The target is a DUF2288 domain-containing protein from Gammaproteobacteria. Its binding site is a largely helical surface, bordered by loops and strands, where a hydrophobic patch lies beside exposed backbone.

Target sequence: MTIDNDDTLSIHDKINRETARIPWAELATHFAAGHLITVSSELDLIDVAQALAKDNTAHFQAWIGSGQVMSTSDSQAIEWQADNKELWAVVIKPWILVQPVK

The binder is an antibody Fv, starting as: VH: QVHLEESGGGLVKPGGSLRLSCVASGFTFNYYIMSWIRQAPGKGLEWLSYIRSTGTPISNADSMKGRFTISRDNARSSLYLQVHSLRVEDTAVYYCARGKVDISTLANFLDHWGQGTLVTVSS VL: QSALTQPPSASGTPGQRVTISCSGSSSKMGNYYIHWYQQLPGTAPKLLIYSNSSRPSGVPDRFSGSRSGTSASLAISGLRSEDEADYYCAATKGLQPIIVFGTGTKVTVL

Backbone model:
């Protein structure tokens, strides 16, 4: 992940600034490349992105273990494609973390 | 430091049942997906099943469908495989293994294995 | 689910470099990561290489992994008698815990 040079912002705040609402049509190619990660609605997307950016293996291992963080599945992709679903998206290169907009 | 120890194997007749156990120590068991893998004598490795820390979702290889049940007891740091309707071709060493995530690639792999427990189905 | 293809055997003399291939269809390997496991005679498998080329702590640097397209390779440089073992590749797709093993390669040190 590339972090801005503004030293007054926390990593959390920098990630929050880079979070966007994106329709599925703009994410589909990244899904096809295997770079899309779904984050459960029970988690704060920014917290997960921050953990990934900081290489916080322990938290990430636990979230993967429970299934709260997963590779975006083919069934999710089919569902979201049908409605061109809007998703919250955060880029932590090469990954895009997504969470459905309610 | 990480240790996995299987037990519960043995000699069983076709149609019989066994309960295999795997006791874990040296790590936070609740953080990890756990898997069972088997190896028939002189053959390669076959992944059987995994289980998430919540106990769901559970996924099984087609060869296990309807005959094997994976479960875990997080309070006892233990993984189980209940095997039913055993056939001669189920003769194998059964391994438990810990699934670890490489955070840089987000790939899962089996970073620690037990020593295995032998199941012999004799007919 | 068909296994990944490996040569059944490979051999070399001490000090030589031995390579083991691991291949599958593009649908099985396109977005997959390859891991390698060493199984010494009479023992459980042990992680040797993960995520195509990463070496866990304690694995000598004479073991190296690489990936090109639908093919992966394990190289053992400076072959030693203790490297005589079975070697398995395995593929996983992202965070999915389902594992596809290779057919295995017996390495013999002559």
């Amino acid at each position: 992940m590339t972090i801005d040079n503004d030293d007054t912002l926390s990593i959390h705040d920098k990630i929050n600034r880079e979070t966007a609402r994106i329709p599925w049509a703009e994410l589909a190619t990244h899904f096809a490349a295997g770079h899309l990660i779904t984050v459960s609605s029970e988690l704060d997307l920014i917290d997960v992105a921050q953990a990934l950016a900081k290489d916080n293996t322990a938290h990430f291992q636990a979230w993967i273990g429970s299934g709260q963080v997963m590779s975006t599945s083919d069934s999710q992709a089919i569902e979201w494609q049908a409605d061109n679903k809007e998703l919250w998206a955060v880029v932590i290169k090469p990954w895009i973390l997504v969470q459905p907009v309610k | 430091q990480v240790h996995l120890e299987e037990s519960g194997g043995g000699l069983v007749k076709p149609g019989g049942s066994l309960r295999l156990s795997c006791v874990a120590s040296g790590f936070t068991f609740n953080y990890y997906i756990m898997s069972w893998i088997r190896q028939a004598p002189g053959k390669g490795l076959e992944w059987l099943s995994y289980i998430r820390s919540t106990g769901t979702p559970i996924s099984n290889a087609d060869s296990m469908k309807g005959r094997f049940t994976i479960s875990r007891d997080n309070a006892r740091s233990s993984l189980y495989l209940q095997v039913h309707s055993l056939r001669v071709e189920d003769t194998a060493v059964y391994y438990c293994a810990r699934g670890k995530v490489d955070i840089s690639t987000l790939a899962n792999f089996l970073d620690h294995w037990g020593q295995g427990t032998l199941v012999t189905v004799s007919s | 689910q068909s296994a990944l293809t490996q040569p059944p055997s490979a051999s070399g003399t001490p000090g030589q470099r031995v390579t083991i291939s691991c291949s599958g269809s593009s649908s099985k390997m396109g977005n997959y990561y390859i891991h390698w496991y060493q199984q010494l005679p009479g023992t459980a498998p042990k992680l040797l290489i993960y995520s195509n080329s990463s070496r866990p702590s304690g694995v000598p640097d004479r073991f190296s992994g690489s990936r090109s397209g639908t093919s992966a390779s394990l190289a053992i440089s400076g072959l030693r008698s203790e490297d005589e073992a079975d070697y398995y590749c395995a593929a996983t797709k992202g965070l999915q815990p389902i594992i596809v093993f290779g057919t295995g390669t017996k390495v013999t040190v002559l």

Binder residues carry HC (heavy chain) or LC (light chain), and all others belong to the target. Numbering is sequential along each chain and follows no antibody scheme. Both the structures and the changes in binding are computed, and none has been checked by experiment.

Initially, the third HC loop meets target Ile37, Leu52, Phe60, Gln61 and Trp95. The first and second HC loops cover the stretch from Gln61 to Gly67, while the third LC loop reaches Met70 and Ser71. Each step edits the running best, and its edits are kept only if predicted binding improves.

Step 1 puts threonine in place of HC Ile33 and glycine in place of LC Tyr33. Computed binding goes down sharply. HC Ile33 rests against Gly65 beforehand, while LC Tyr33 only grazes Trp95. Both edits remove nonpolar surface, but the variant cannot be placed reliably on the target, so there are no new contacts to interpret.

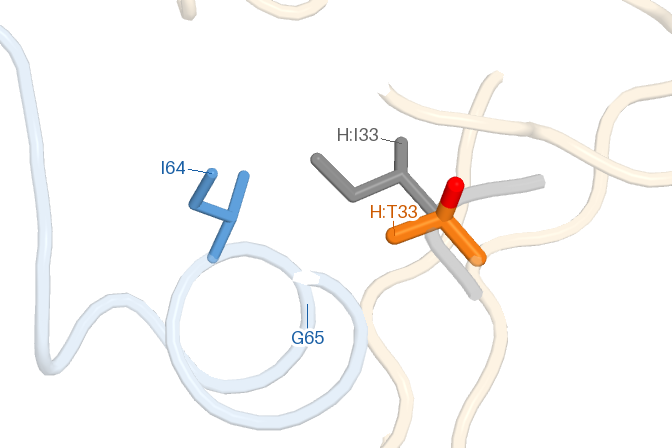
Threonine in place of HC Ile33, with the old side chain gray, the new one orange, and target Ile64 and Gly65 blue. Here and below, any dashes link polar atoms that lie close in one sampled model; some don't hold up in repeat predictions, and the text doesn't count them.

Step 2 tries tyrosine in place of HC Arg52 and arginine in place of LC Asn31. The pair is strongly favored by the calculation and becomes the running best. HC Tyr52 gives up the arginine's hydrogen bond to the Ile64 backbone but lies against Ser66 as well as Gly67. In the first LC loop, a marginal contact becomes packing against Ala32 and a salt bridge to Asp74. Either the ring's fit or the charge pairing could account for the gain.

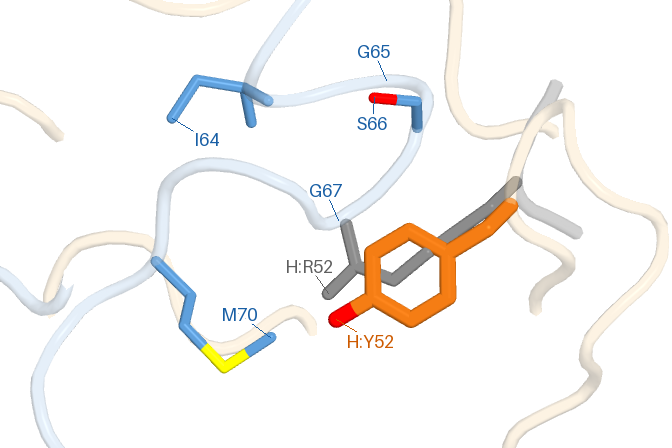
Tyrosine in place of HC Arg52, beside target Ile64, Ser66 and Gly67.

In step 3, isoleucine in place of HC Lys100 and phenylalanine in place of HC Leu106 are predicted to diminish binding. HC position 100 hardly reaches Gln61 either way. HC Phe106 keeps the leucine's hydrophobic partners and adds Ile64, but HC Gly99 loses its backbone hydrogen bond to Gln61 and HC Ile103 leaves Asp55. The larger ring may displace the loop.

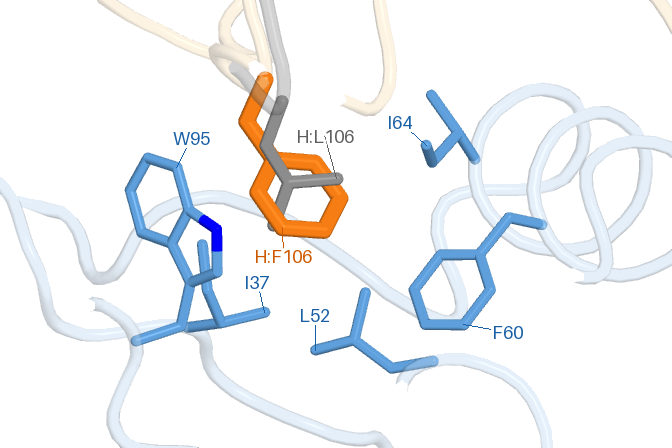
Phenylalanine in place of HC Leu106, among target Ile37, Leu52, Phe60 and Trp95.

Step 4 brings aspartate in place of HC Tyr31 and phenylalanine in place of HC Tyr32. Computed binding goes up, and both edits join the running best. HC position 31 still touches Ala62 and bonds to Gln61 through its backbone, and HC position 32 still leans on Gln61. These unchanged contacts do not explain the improvement.

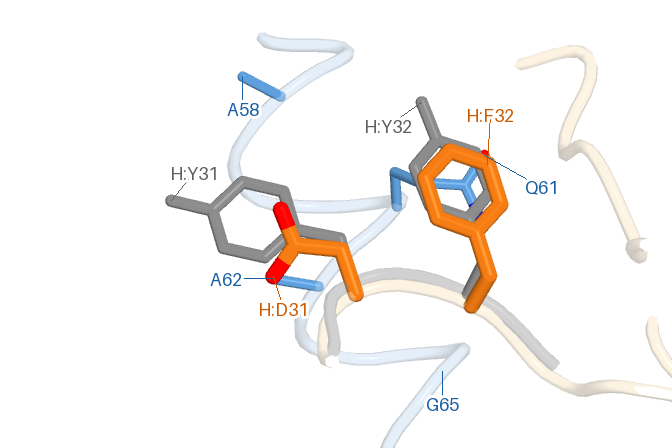
Aspartate in place of HC Tyr31 and phenylalanine in place of HC Tyr32, near target Gln61 and Ala62.

Step 5 sets tyrosine in place of HC Asp31 and arginine in place of HC Tyr52. This return to starting residues is heavily disfavored by the calculation. HC Arg52 recovers its bond to the Ile64 backbone but stops packing against Ser66, and HC Tyr31 lacks the backbone bond to Gln61. Despite some gains elsewhere, HC Ile33, HC Ile103 and HC Leu106 all shed contacts, which may contribute.

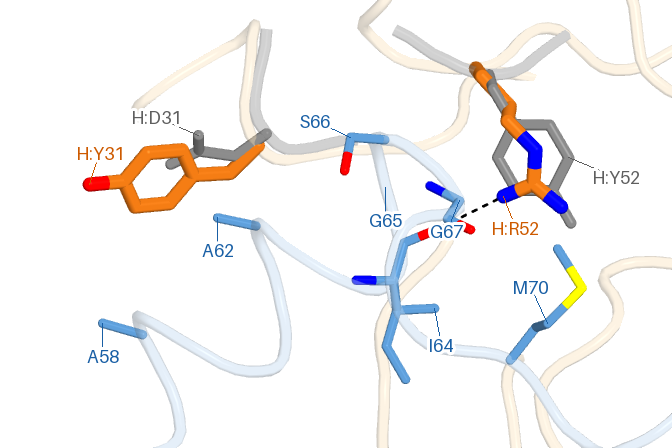
Arginine in place of HC Tyr52 and tyrosine in place of HC Asp31, with target Ala62, Ile64 and Gly67.

With glycine in place of HC Ser53 and isoleucine in place of HC Thr54 in step 6, computed binding goes down. HC Ile54 touches Ser66 as the threonine does. HC Gly53 preserves the backbone-to-backbone bond with Gly65 but has no hydroxyl to bond with that same backbone, a plausible source of the loss.

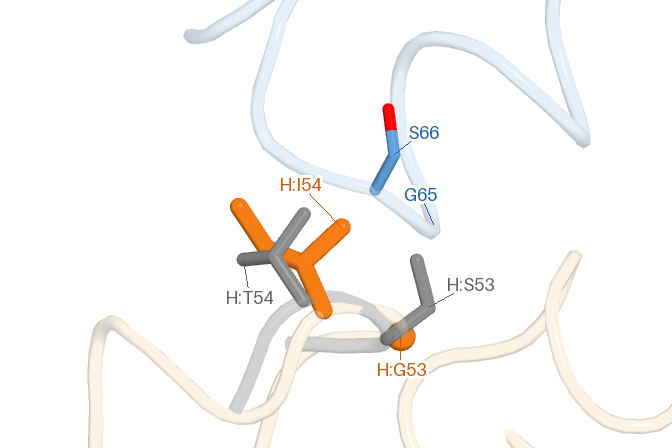
Glycine in place of HC Ser53 and isoleucine in place of HC Thr54, beside target Gly65 and Ser66.

Step 7 combines glutamine in place of HC Ile33 with asparagine in place of LC Gly94, and is predicted to diminish binding greatly. Where the glycine only brushes Ser71, LC Asn94 bonds to the Gly34 backbone and meets Trp95. However, HC Gln33 nearly loses the isoleucine's contact with Ile64 and Gly65. A flexible polar side chain probably covers this spot poorly.

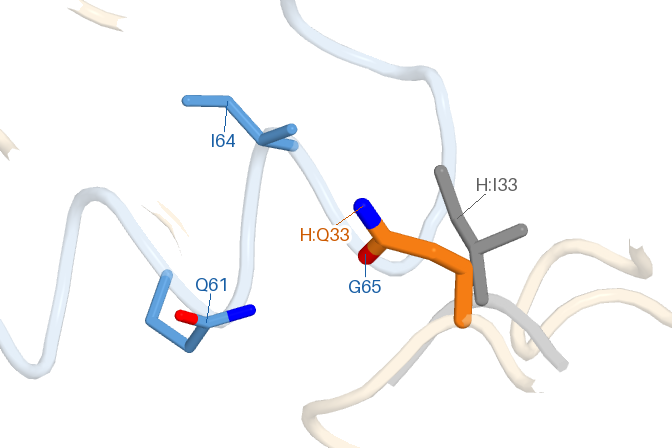
Glutamine in place of HC Ile33, near target Gln61, Ile64 and Gly65.

Step 8, methionine in place of HC Tyr52 and glycine in place of LC Leu95, is disfavored by the calculation. HC Met52 retains Ser66 but loses Gly67. LC Gly95 scarcely reaches Ile64 and Met70, which the leucine covers, and its backbone bond to Ser71 disappears. Both edits reduce packing, so either could be responsible.

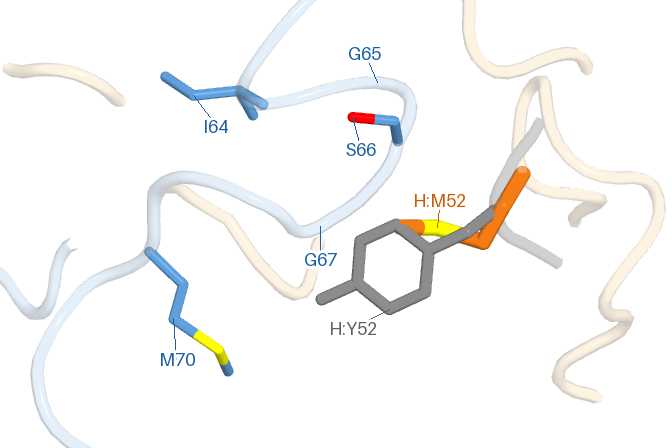
Methionine in place of HC Tyr52, alongside target Ser66 and Gly67.

Step 9 introduces methionine in place of HC Leu106 and tryptophan in place of LC Leu95. Computed binding goes far down. HC Met106 keeps all the leucine's partners. LC Trp95 spreads beyond Ile64 and Met70 onto Ile37, Val69 and Ser71, yet forfeits the backbone bond to Ser71. Its bulk may disturb the loop, since touching more residues need not mean fitting better.

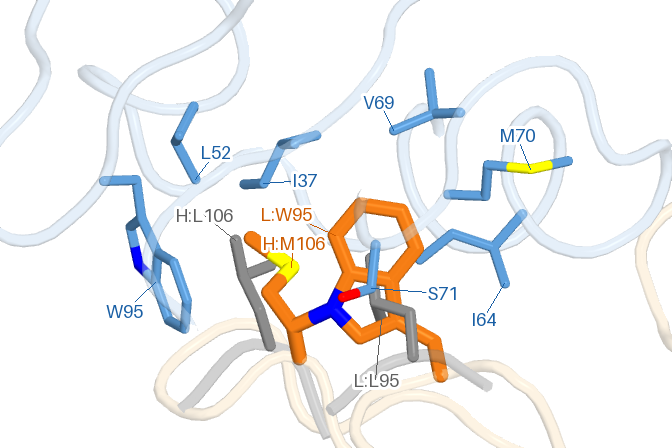
Tryptophan in place of LC Leu95 and methionine in place of HC Leu106, with target Ile37, Met70, Ser71 and Trp95.

In step 10, phenylalanine in place of HC Asp31 and glutamine in place of HC Val101 are strongly disfavored by the calculation. In the running best, both positions bond to Gln61 through their backbones, and HC Val101 nestles against Gln61 and Ile64. No dependable model of the new complex emerges, leaving the cause open.

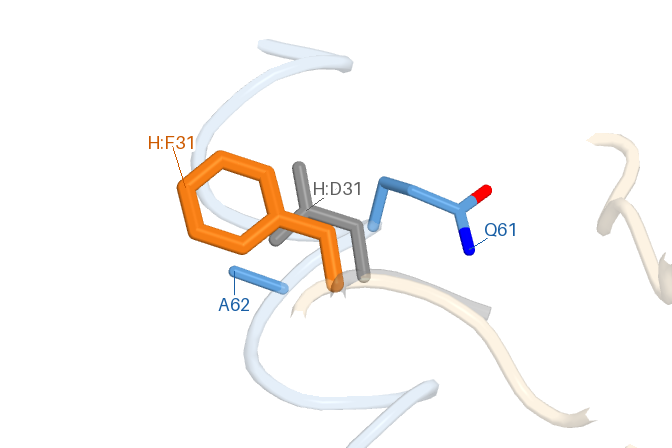
Phenylalanine in place of HC Asp31, near target Gln61 and Ala62.

Step 11 uses phenylalanine in place of HC Ile103 and histidine in place of LC Gly94. Together they are predicted to diminish binding by a wide margin. LC His94 gains contacts with Gly34 and Trp95. HC Phe103 keeps Phe60 but trades Leu52, Asp55 and Asn56 for Thr57 and Gln61, while HC Gly99 loses its bond to Gln61. The ring seems unable to occupy the isoleucine's niche.

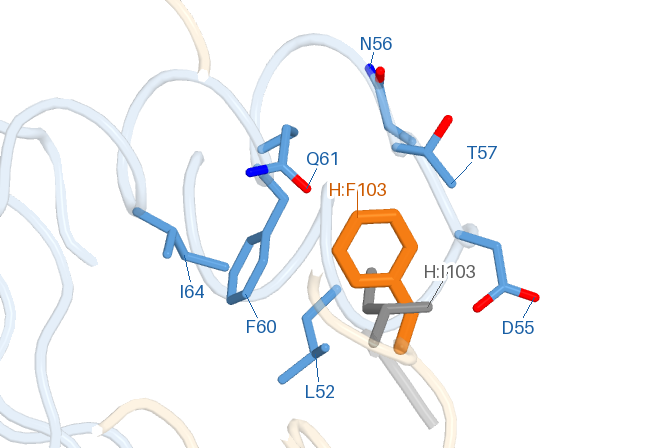
Phenylalanine in place of HC Ile103, among target Leu52, Thr57, Phe60 and Gln61.

Step 12 pairs isoleucine in place of HC Thr54 with valine in place of HC Ile103, and computed binding goes down steeply. HC position 54 maintains its Ser66 contact. HC Val103 holds Asp55 and Phe60 and picks up Thr57, but misses Leu52 and Asn56. Being one carbon shorter, it may leave the niche underfilled.

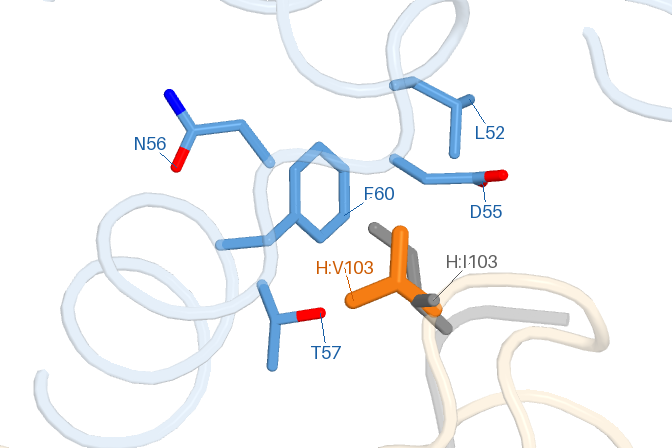
Valine in place of HC Ile103, with target Leu52, Asp55, Asn56 and Phe60.

Step 13 has methionine in place of HC Asp31 and tyrosine in place of HC Ile103. The calculation strongly disfavors it. HC Met31 adds Ala58 to the aspartate's contacts, whereas HC Tyr103 meets only Thr57 and Phe60. HC Gly99 and HC Val101 lose their backbone bonds to Gln61, suggesting that the ring pushes the loop out of position.

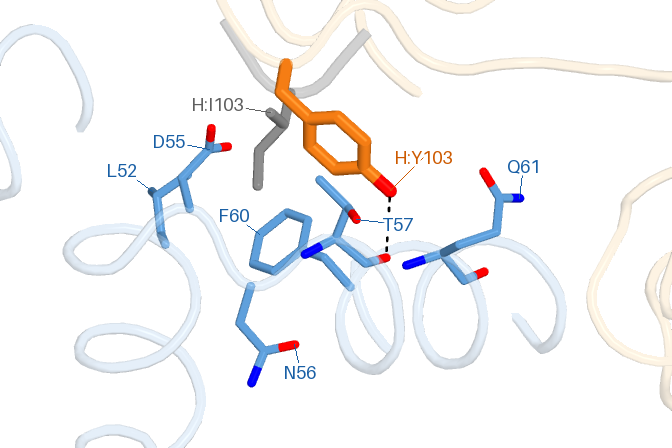
Tyrosine in place of HC Ile103, near target Thr57, Phe60 and Gln61.

Tryptophan in place of HC Asp31 and phenylalanine in place of HC Tyr52 make up step 14, which sends computed binding far down. HC Trp31 keeps Ala62 and gains Ala58 but drops the backbone bond to Gln61. HC Phe52 retains Ser66 and Gly67 and adds Met70. The lost bond, charge or hydroxyl could matter, but the contacts do not readily explain so large a fall.

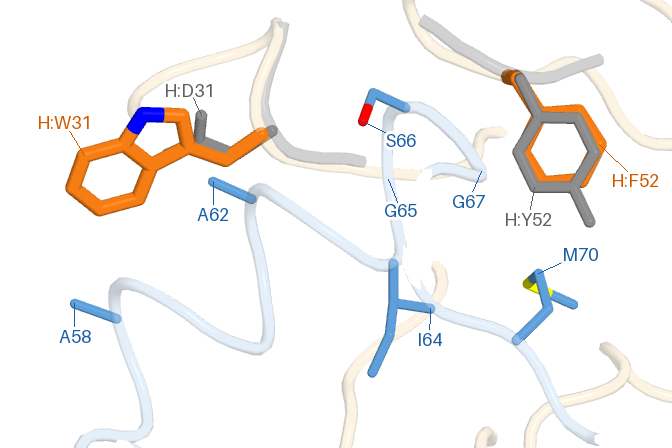
Phenylalanine in place of HC Tyr52 and tryptophan in place of HC Asp31, with target Ala58, Ala62, Ser66 and Met70.

Step 15 puts arginine in place of HC Ile33 and isoleucine in place of HC Ser53. These edits are predicted to diminish binding severely. The original residues converge on Gly65, one packing and the other hydrogen bonding. A long charged chain and the loss of a hydroxyl could spoil that close approach, though the new complex is too uncertain to tell.

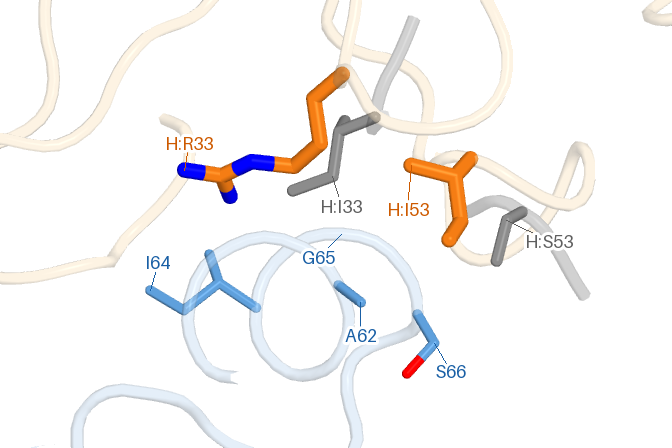
Isoleucine in place of HC Ser53 and arginine in place of HC Ile33, around target Ile64, Gly65 and Ser66.

Step 16 tries histidine in place of HC Phe32 and tyrosine in place of HC Ile103. Computed binding goes down greatly. HC His32 only skims Gln61, which the phenylalanine packs against. HC Tyr103 again abandons Leu52, Asp55 and Asn56, and HC Gly99 again loses its bond to Gln61, consistent with a ring fitting badly here.

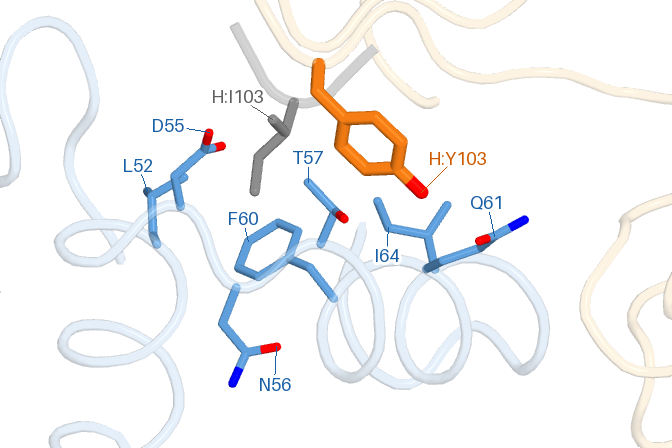
Tyrosine in place of HC Ile103, beside target Leu52, Thr57, Phe60 and Gln61.

In step 17, tyrosine in place of HC Gly99 and methionine in place of HC Leu106 are predicted to boost binding, giving a new running best. HC Tyr99 preserves the backbone bond to Gln61, and HC Met106 still covers Ile37, Leu52, Phe60 and Trp95. HC Asp31 loses its bond to Gln61 and HC Ile103 leaves Asn56, so the contacts do not explain the gain. Methionine's presence here does suggest that LC Trp95 is the main liability in step 9.

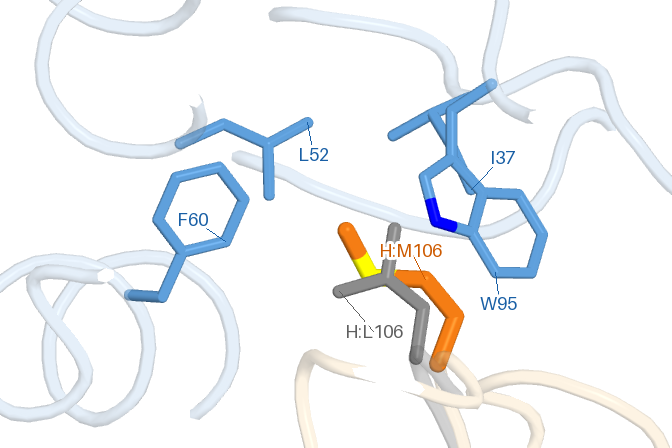
Methionine in place of HC Leu106, among target Ile37, Leu52, Phe60 and Trp95.

This design is the best overall, with predicted binding far above the start. It carries HC Asp31, HC Phe32, HC Tyr52, HC Tyr99, HC Met106 and LC Arg31.

Final sequence: VH: QVHLEESGGGLVKPGGSLRLSCVASGFTFNDFIMSWIRQAPGKGLEWLSYIYSTGTPISNADSMKGRFTISRDNARSSLYLQVHSLRVEDTAVYYCARYKVDISTMANFLDHWGQGTLVTVSS VL: QSALTQPPSASGTPGQRVTISCSGSSSKMGRYYIHWYQQLPGTAPKLLIYSNSSRPSGVPDRFSGSRSGTSASLAISGLRSEDEADYYCAATKGLQPIIVFGTGTKVTVL

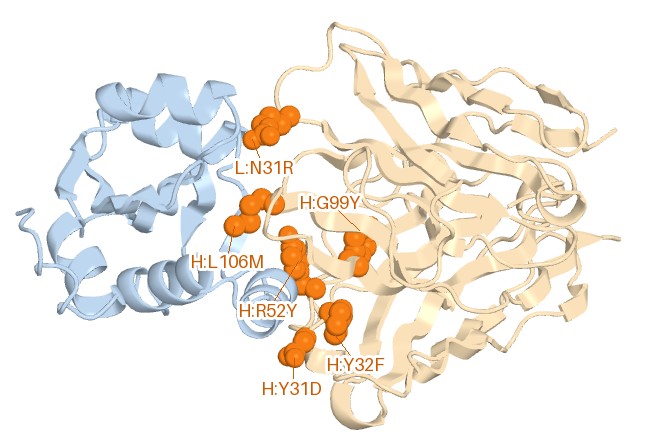
The whole final complex, with the target pale blue, the binder pale orange, and side chains that differ from the start as orange spheres.

Because the edits come in pairs, preferences at single positions remain inferences. On the hydrophobic patch, the predictions favor medium-sized, nonaromatic side chains: HC Ile103 against Leu52 and Phe60, methionine or leucine at HC position 106, and LC Leu95 against Ile64 and Met70. They favor a loop that offers Gln61 backbone hydrogen bonds from HC positions 99 and 101, with HC Val101 and HC Phe32 packed alongside.

From Gly65 to Gly67, the predictions favor nonpolar HC Ile33, the small hydroxyl of HC Ser53 and the flat ring of HC Tyr52. HC Asp31 and LC Arg31 also accompany gains, although the arginine's salt bridge is absent from the final model, where it rests on Gly34. The calculations argue against rings or a shorter chain at HC position 103, phenylalanine at HC position 106, polar residues at HC position 33, bulky residues at HC position 31, and either glycine or tryptophan at LC position 95.